The binder covered a mostly helical surface of the target, a helix-turn-helix DNA binding domain protein from an unclassified Nitunavirus. That surface ran from an acidic loop and helix to a stretch near the C-terminus that mixed basic, hydrophobic and aromatic side chains. The binder was an antibody Fv. Every structure and binding effect described here was predicted by computation, and none was measured.

Target sequence: MQSKTTMQILHDHMMAIQKIDWICKRARIHGVDIDDIAEIEEMVDLALGRDKEVREGMKERYGHK

Starting Fv: VH: QVQLVQSGAEVKKPGSSVKVSCKASGGSFSYRAVSWVRQAPGQGLEWMGWILPRYDITNYAQKFQGRVIITADESSNTAYMELNSLKSEDTAVYYCAKGIRVISGFSGYEYIFALDIWGQGTMVTVSS VL: DIVLTQTPLSLPVSLGDQASISCRSSQSLLDSDGINRLHWYLQKPGQSPKLLIYKASDRDSGVPDRFSGSGSGTDFTLKISRVEAEDLGVYFCSQDDRSARLTFGAGTKLELK

Backbone model:
Amino acid sequence: MQSKTTMQILHDHMMAIQKIDWICKRARIHGVDIDDIAEIEEMVDLALGRDKEVREGMKERYGHK
Amino acid sequence: QVQLVQSGAEVKKPGSSVKVSCKASGGSFSYRAVSWVRQAPGQGLEWMGWILPRYDITNYAQKFQGRVIITADESSNTAYMELNSLKSEDTAVYYCAKGIRVISGFSGYEYIFALDIWGQGTMVTVSS
Amino acid sequence: DIVLTQTPLSLPVSLGDQASISCRSSQSLLDSDGINRLHWYLQKPGQSPKLLIYKASDRDSGVPDRFSGSGSGTDFTLKISRVEAEDLGVYFCSQDDRSARLTFGAGTKLELK
């Protein structure tokens, strides 16, 4: 198991903010879609460092058993 | 506005493989499950499997485990279904379809595998 | 696998009739979140299936209000209050259990007398 470095955390924050900004701009032009919210929540999970836990939960809930 | 466009009809020999494509336009591709469902002539609907493209998570019907491979390419908004070791019983129309995603609670989404958008279907004929 | 049994398999009607189609599940489809994971589709001749009802009773976007779904657990019903010509075709119920594996009923053909 590997923890994120300070530089990786900063990168993830900047990526998340940029992507959320883009999603919001797209939604203003084309209207809000429920999948826009899913995209935003994924970026929030990335920034909060819970993206790995979420992916593992998705595999457990929906993956082939 | 959301559309799924599938590749064209195919005629195959027993023992061969087929790979059907399903390209999404309009709306999100990565955050919805893409299912593959087939229908033999004059028969009902048979679910084969699905993929969650964003997570690269697959689930296959037991009947097709080991013969079907479902993949997705987020950059092209395209899902693929490959069926190997074809038999005459595999003659069918193959559909791709997108599932519904719902908001559940404050912190998550629940997938409901109700298939709200369907492709036009791809006829695959397996004959010797 | 969960087996869905539809009745009747064929339903002859006149236009304007009320129609009722049953779907029975071999196991309860009511999940721990209180959602009945049962969905209804219509397939018109020569067309792809189209979603009508999901979660037992929720109409999909653009589906007329003459379609209604009801039921819970193992017994579900699709009703059409006044059948129109565009309603003719084969109706399928479907389920997606907690394992996210899908099955379909055998279908009910709605056809003119």

Numbering is sequential along each chain and follows no antibody scheme. Binder residues are marked heavy or light, and unmarked ones belong to the target. Each mutant was built on, and compared with, the best design at that point, called the template.

At the start, heavy CDR-H1 lay along Asp35 to Glu42, CDR-H2 reached from Glu42 to His64, and CDR-H3 touched both ends of the site, from Ile34 to Tyr62.

Carrying heavy tyrosine 31 to arginine and leucine 52 to asparagine, the predicted complex appeared less stable than the template's. Heavy Tyr31 had rested against Ala38, Glu39 and Glu42, hydrogen bonding to the last, while heavy Leu52 had touched Tyr62. The mutant could not be placed reliably, so the cost of giving up either contact could not be traced.

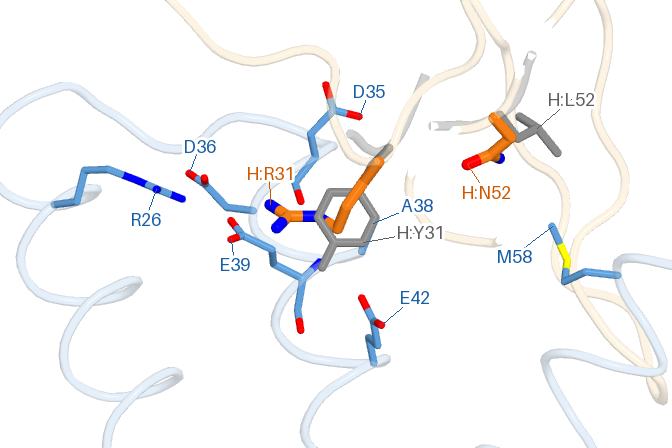
Heavy tyrosine 31 to arginine and leucine 52 to asparagine, laid onto the template's pose near Glu39, Glu42 and Met58, with old side chains gray, new ones orange and target residues blue. In every panel, a dashed line is a polar contact in that particular model; a bond that most other predictions lack is treated as absent in the text.

The predicted binding outcome for heavy tyrosine 55 to arginine with tyrosine 109 to serine was a loss. Heavy Tyr55 had lain against Arg55 and Met58, and heavy Tyr109 against Glu41. The pose became uncertain, though removing both rings and bringing a positive charge near Arg55 were plausible costs.

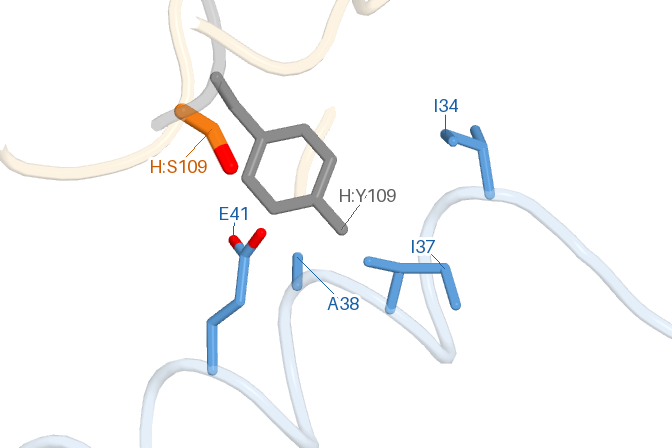
Heavy tyrosine 109 to serine, with Ile37, Ala38 and Glu41.

Heavy arginine 54 to tryptophan with arginine 101 to glutamate probably left the binder holding the target less tightly, by prediction. Heavy Arg54 had formed a salt bridge with Glu42, and heavy Arg101 had touched Ala38. No dependable pose emerged, but removing positive charge and adding negative charge likely suited this acidic helix poorly.

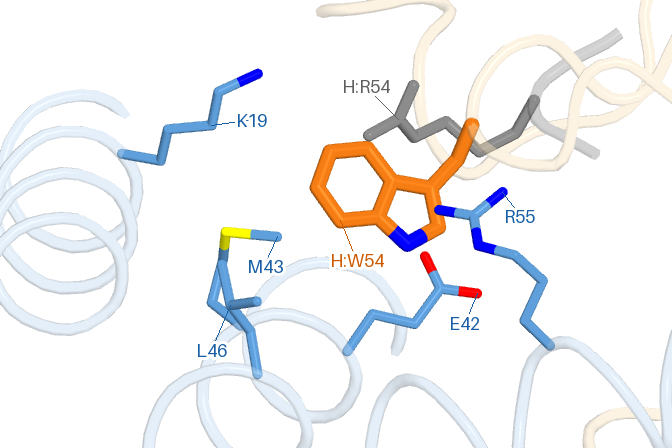
Heavy arginine 54 to tryptophan, with Glu42, Leu46 and Arg55.

With heavy leucine 52 to isoleucine and asparagine 59 to tyrosine, the modelled complex appeared about as stable as the template's, and the template stayed. The pose shifted, but heavy Ile52 still met Tyr62, and heavy Tyr59 leaned on His64 where the asparagine had hydrogen bonded. The exchanges seemed roughly even.

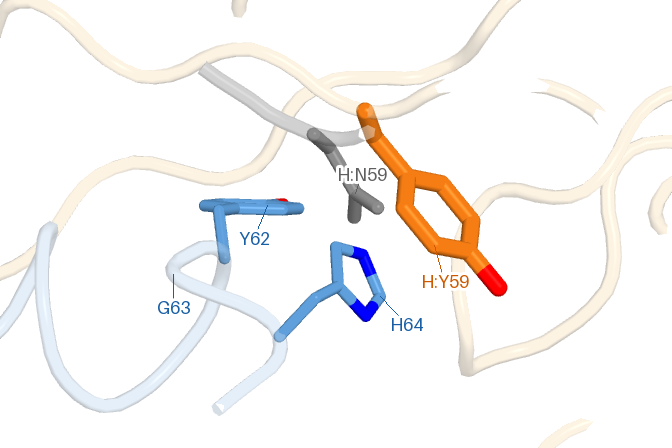
Heavy asparagine 59 to tyrosine, with Tyr62, Gly63 and His64.

For heavy tyrosine 55 to serine with asparagine 59 to aspartate, the computed binding outcome was a large loss. Serine was presumably too small to cover Arg55 and Met58 as the ring had, and aspartate put a charge where an amide had bonded to His64. Without a trustworthy pose, the cause remained open.

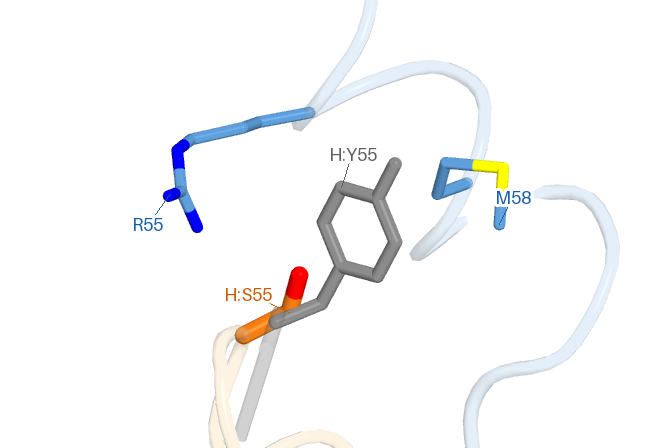
Heavy tyrosine 55 to serine, laid onto the template's pose beside Arg55 and Met58.

Heavy glycine 26 to valine with isoleucine 103 to lysine was predicted to tighten binding, and this mutant became the template. Heavy Ile103 had made hydrophobic contact with Ile34 and Ile37. The lysine instead lay along Glu41 and formed a salt bridge with Asp45, at the price of approaching the like charge of Arg50. Heavy position 26 had no consistent contact before or after, so the salt bridge was the likelier explanation, although it was not tested alone.

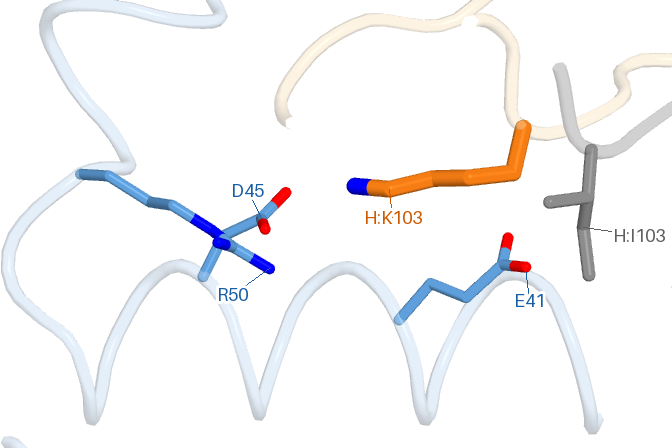
Heavy isoleucine 103 to lysine, with the old binder laid onto the new pose beside Glu41, Asp45 and Arg50.

Carrying heavy arginine 32 to lysine and arginine 101 to lysine, the predicted complex appeared more stable, and both substitutions entered the template. Heavy Arg32 had paired with Asp35, whereas the lysine reached Asp33 and Glu39 as well. Heavy Lys101 kept the arginine's salt bridge to Glu42, traded a hydrogen bond with the Ala38 backbone for one from its own backbone to Asp35, and lay against Asp35 and Ala38.

The pose also shifted. Heavy Gln1 made backbone hydrogen bonds with His30 and Gly31, heavy Val26 met Arg26, and heavy Lys103 was no longer near Arg50. Since charge was conserved, the gain probably came from a better fit among the carboxylates.

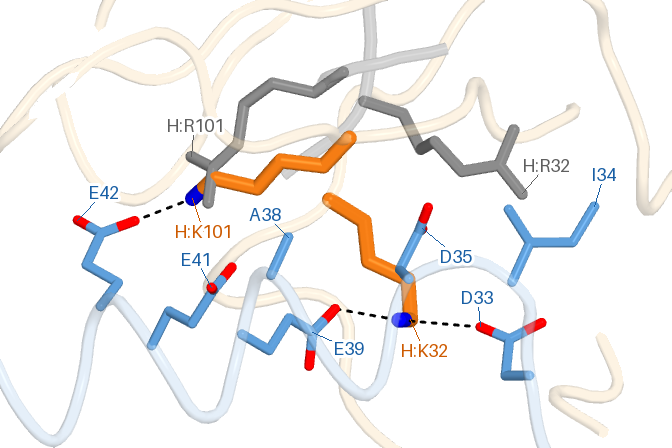
Heavy arginines 32 and 101 to lysine, with Asp33, Asp35, Glu39 and Glu42.

The predicted binding outcome for heavy tyrosine 109 to alanine with aspartate 116 to glutamate was a large loss. In this template, heavy Tyr109 bridged Ala38, Glu41 and Glu42 on one helix and Val54 and Met58 on the next, hydrogen bonding to Asp45 and to the Glu41 and Glu42 backbone. Alanine kept only Met58 and added a backbone bond to Arg61. Heavy Glu116 still touched Ile34 but sat near the like charges of Asp33 and Asp35, so either change could have hurt.

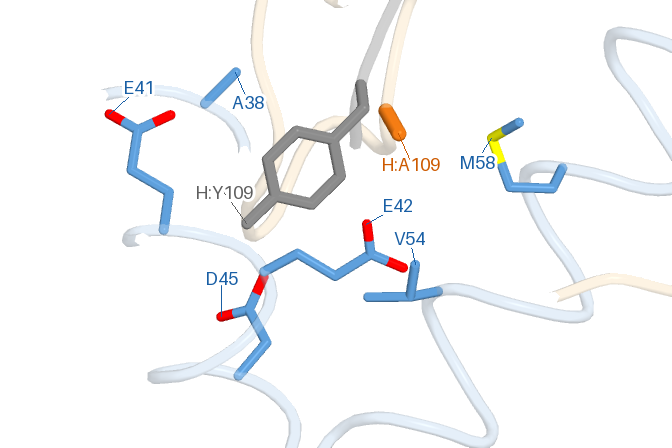
Heavy tyrosine 109 to alanine, with Glu41, Glu42, Asp45, Val54 and Met58.

Heavy leucine 52 to valine with isoleucine 100 to phenylalanine probably weakened binding, according to the model. Valine lost the contact with Tyr62 that leucine and isoleucine had both made, apparently for lack of reach. Heavy Phe100 kept Ile34 and added Asp35, but heavy Lys101 no longer rested on that aspartate.

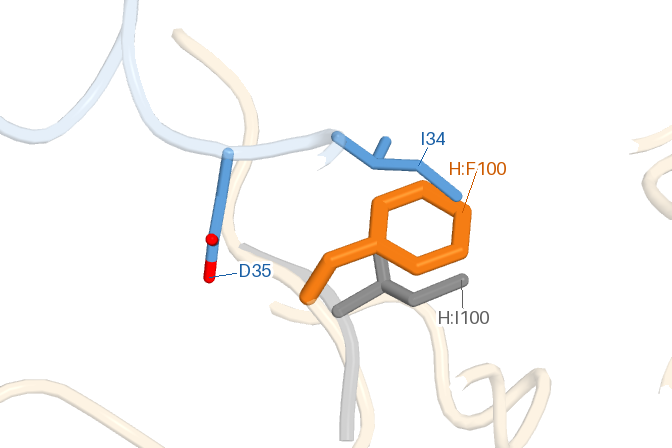
Heavy isoleucine 100 to phenylalanine, with Ile34 and Asp35.

With heavy serine 107 to alanine and glutamate 110 to tyrosine, the modelled complex appeared more stable, and this mutant became the template. The serine had only grazed Asp45, Arg50, Glu53 and Val54. Alanine settled against Arg50 and Glu53, and neighbouring heavy Phe106 gained contact with Glu53. Heavy Tyr110 lay against Arg61, replacing the glutamate's salt bridge. Close packing may have been worth more here than an ion pair, though the two substitutions were not separated.

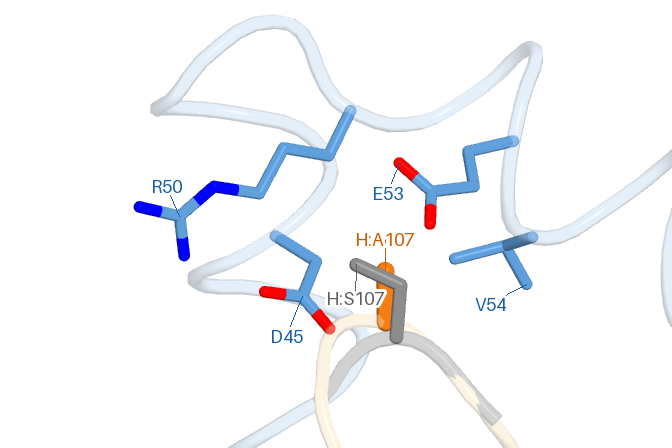
Heavy serine 107 to alanine, with Asp45, Arg50, Glu53 and Val54.

For heavy lysine 101 to histidine with tyrosine 109 to lysine, the computed binding outcome was a large loss. Histidine kept the backbone bond to Asp35 but made only a hydrogen bond to Glu42, where there had been a salt bridge. Heavy Lys109 held no lasting contact despite the nearby acids, suggesting that charge could not replace the tyrosine's shape and hydroxyl.

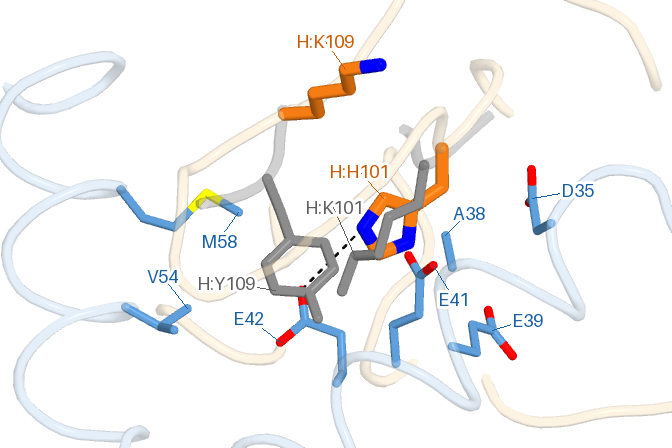
Heavy lysine 101 to histidine and tyrosine 109 to lysine, with Asp35, Glu41, Glu42 and Met58.

Heavy lysine 32 to tyrosine with tyrosine 109 to methionine was predicted to leave binding much weaker. Heavy Tyr32 lost the salt bridge to Glu39 and found no replacement. Heavy Met109 gave up the tyrosine's contacts on both helices and merely brushed Arg61 and Tyr62. Bonds from the heavy N-terminus to His30 and Asp33 also disappeared.

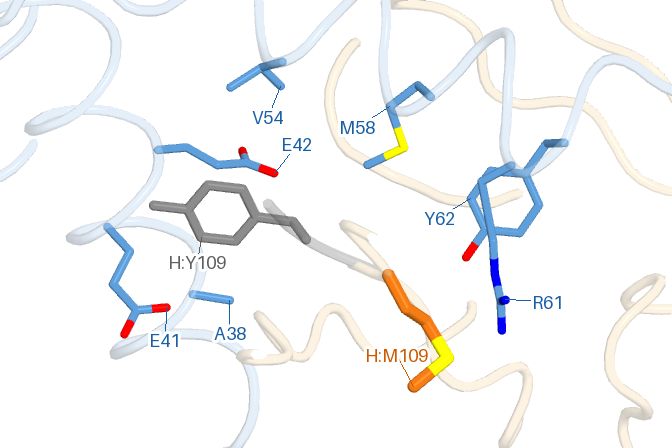
Heavy tyrosine 109 to methionine, with Glu41, Glu42, Met58, Arg61 and Tyr62.

Carrying heavy tyrosine 109 to methionine and tyrosine 111 to histidine, the predicted complex appeared far less stable. Methionine reached Met58 this time but made none of the tyrosine's hydrogen bonds, so hydrophobic bulk seemed insufficient. Heavy His111 kept its contact and backbone bond with Tyr62 but lost Met58, and heavy Ala107 came away from Arg50 and Glu53.

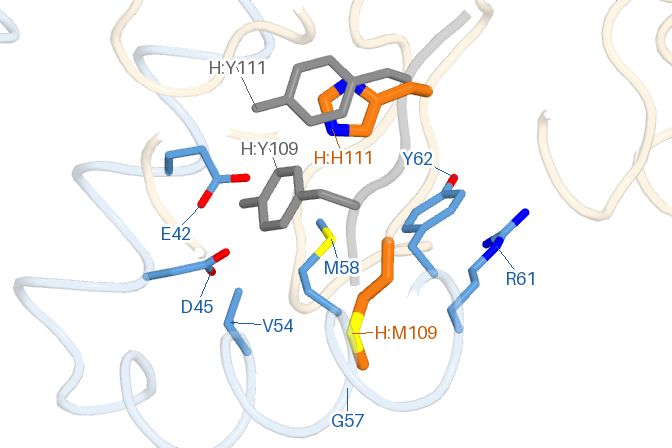
Heavy tyrosine 109 to methionine and tyrosine 111 to histidine, with Asp45, Met58 and Tyr62.

The predicted binding outcome for heavy tyrosine 55 to phenylalanine with phenylalanine 113 to isoleucine was a large loss. Heavy Phe55 still covered Arg55 and Met58 and added Val54, but lacked the hydroxyl that by now hydrogen bonded to Glu42. Heavy Ile113 lost a faint contact with Tyr62. The hydroxyl may have mattered, but these small changes did not fully explain so large a drop.

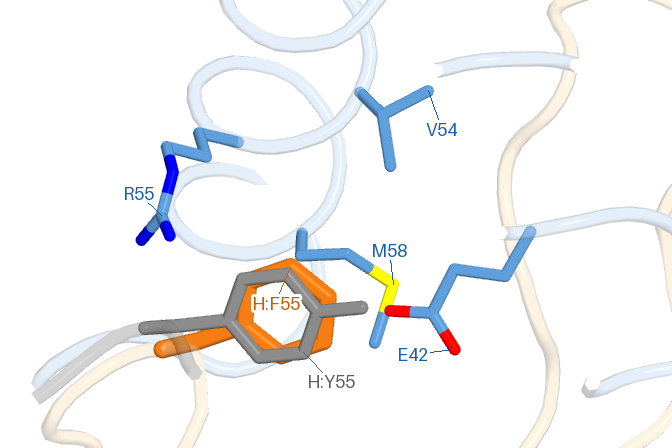
Heavy tyrosine 55 to phenylalanine, with Glu42, Val54, Arg55 and Met58.

Heavy phenylalanine 106 to methionine with tyrosine 110 to aspartate probably loosened the modelled binding. Heavy Phe106 had lain against Arg50 and Glu53, whereas methionine only skimmed Arg50. Heavy Asp110 restored a salt bridge to Arg61 and hydrogen bonded to Tyr62, yet the mutant still fell behind. As with the earlier glutamate, this suggested that rings suited these arginines, whose flat guanidinium groups can stack on aromatics.

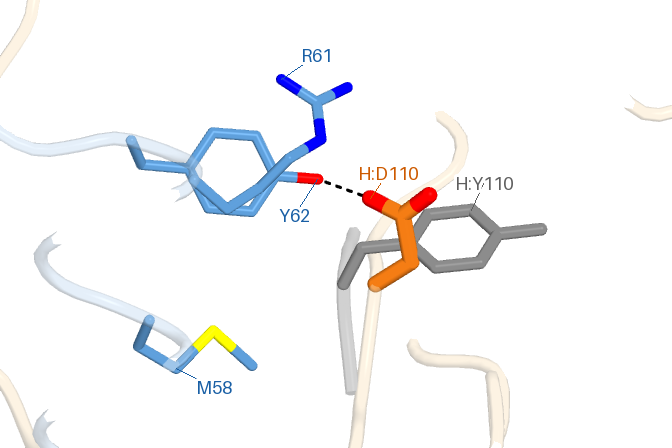
Heavy tyrosine 110 to aspartate, with Met58, Arg61 and Tyr62.

With heavy tyrosine 31 to histidine and tyrosine 109 to asparagine, the computed complex appeared far less stable. The smaller heavy His31 kept Glu39 and hydrogen bonded to Glu42, but no longer reached Lys19 or Met43. Heavy Asn109 touched only Met58. Although able to hydrogen bond, it was apparently too short to span the two helices.

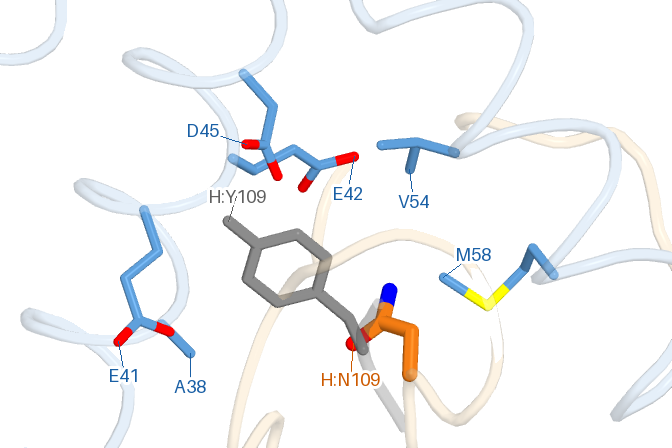
Heavy tyrosine 109 to asparagine, with Glu41, Glu42, Asp45, Val54 and Met58.

For heavy threonine 58 to serine with isoleucine 117 to lysine, the predicted binding outcome was a wash, and the template stayed. Serine lost a marginal contact with His64. Heavy Lys117 formed a salt bridge with Asp33, which the isoleucine had only grazed, and heavy Ser28 and Ser30 bonded to Lys19. Heavy Gln1 and Val2, however, let go of Asp33, so gains and losses may have cancelled.

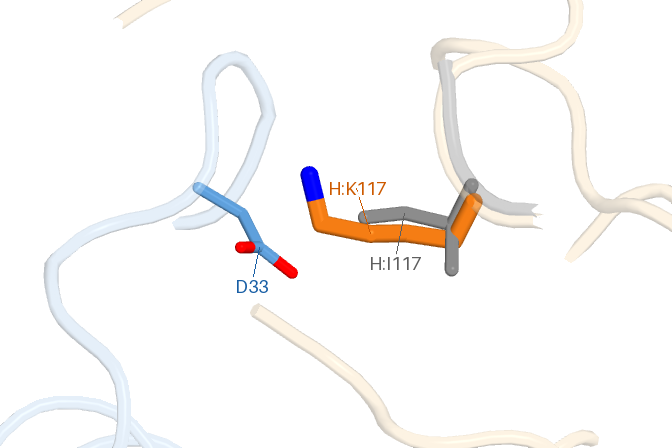
Heavy isoleucine 117 to lysine, with Asp33.

The best design was therefore the template carrying heavy Val26, Lys32, Lys101, Lys103, Ala107 and Tyr110. It was predicted to bind far better than the starting Fv, with a confidently modelled interface.

Final Fv: VH: QVQLVQSGAEVKKPGSSVKVSCKASVGSFSYKAVSWVRQAPGQGLEWMGWILPRYDITNYAQKFQGRVIITADESSNTAYMELNSLKSEDTAVYYCAKGIKVKSGFAGYYYIFALDIWGQGTMVTVSS VL: DIVLTQTPLSLPVSLGDQASISCRSSQSLLDSDGINRLHWYLQKPGQSPKLLIYKASDRDSGVPDRFSGSGSGTDFTLKISRVEAEDLGVYFCSQDDRSARLTFGAGTKLELK

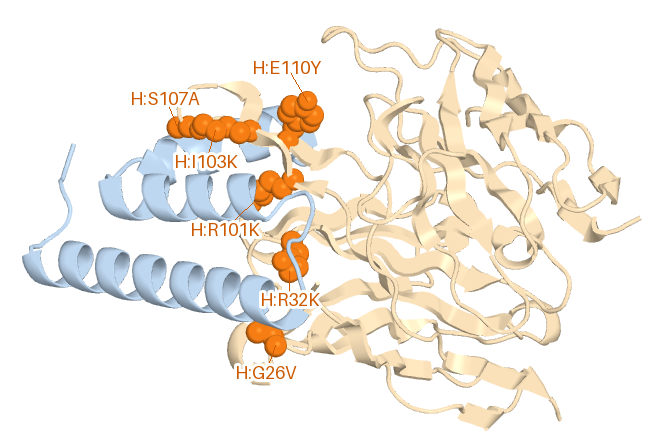
The whole final complex, with the target pale blue, the binder pale orange and side chains that differ from the start as orange spheres.

Overall, the predictions favored positive charge along the target's acidic loop and helix, with heavy Lys98, Lys32, Lys101 and Lys103 paired with Asp35, Glu39, Glu42 and Asp45 respectively. Between that helix and Val54 and Met58, they favored tyrosine at heavy 109, long enough to touch both sides and able to hydrogen bond. Every mutant that replaced it did worse, although each carried a second substitution.

Elsewhere they favored rings: heavy Tyr31 over Lys19 and Met43, heavy Tyr55 over Arg55 and Met58 with its hydroxyl on Glu42, heavy Phe106 beside a small heavy Ala107 at Arg50 and Glu53, and heavy Tyr110 on Arg61. Tyr62 was best enclosed by heavy Trp50, Ile57 and Tyr111, with leucine or isoleucine at heavy 52. The changes to avoid, by these predictions, were replacing the interface tyrosines, removing positive charge from the acidic stretch, bringing carboxylates closer to it, and giving up close packing for a salt bridge at the edge of the site.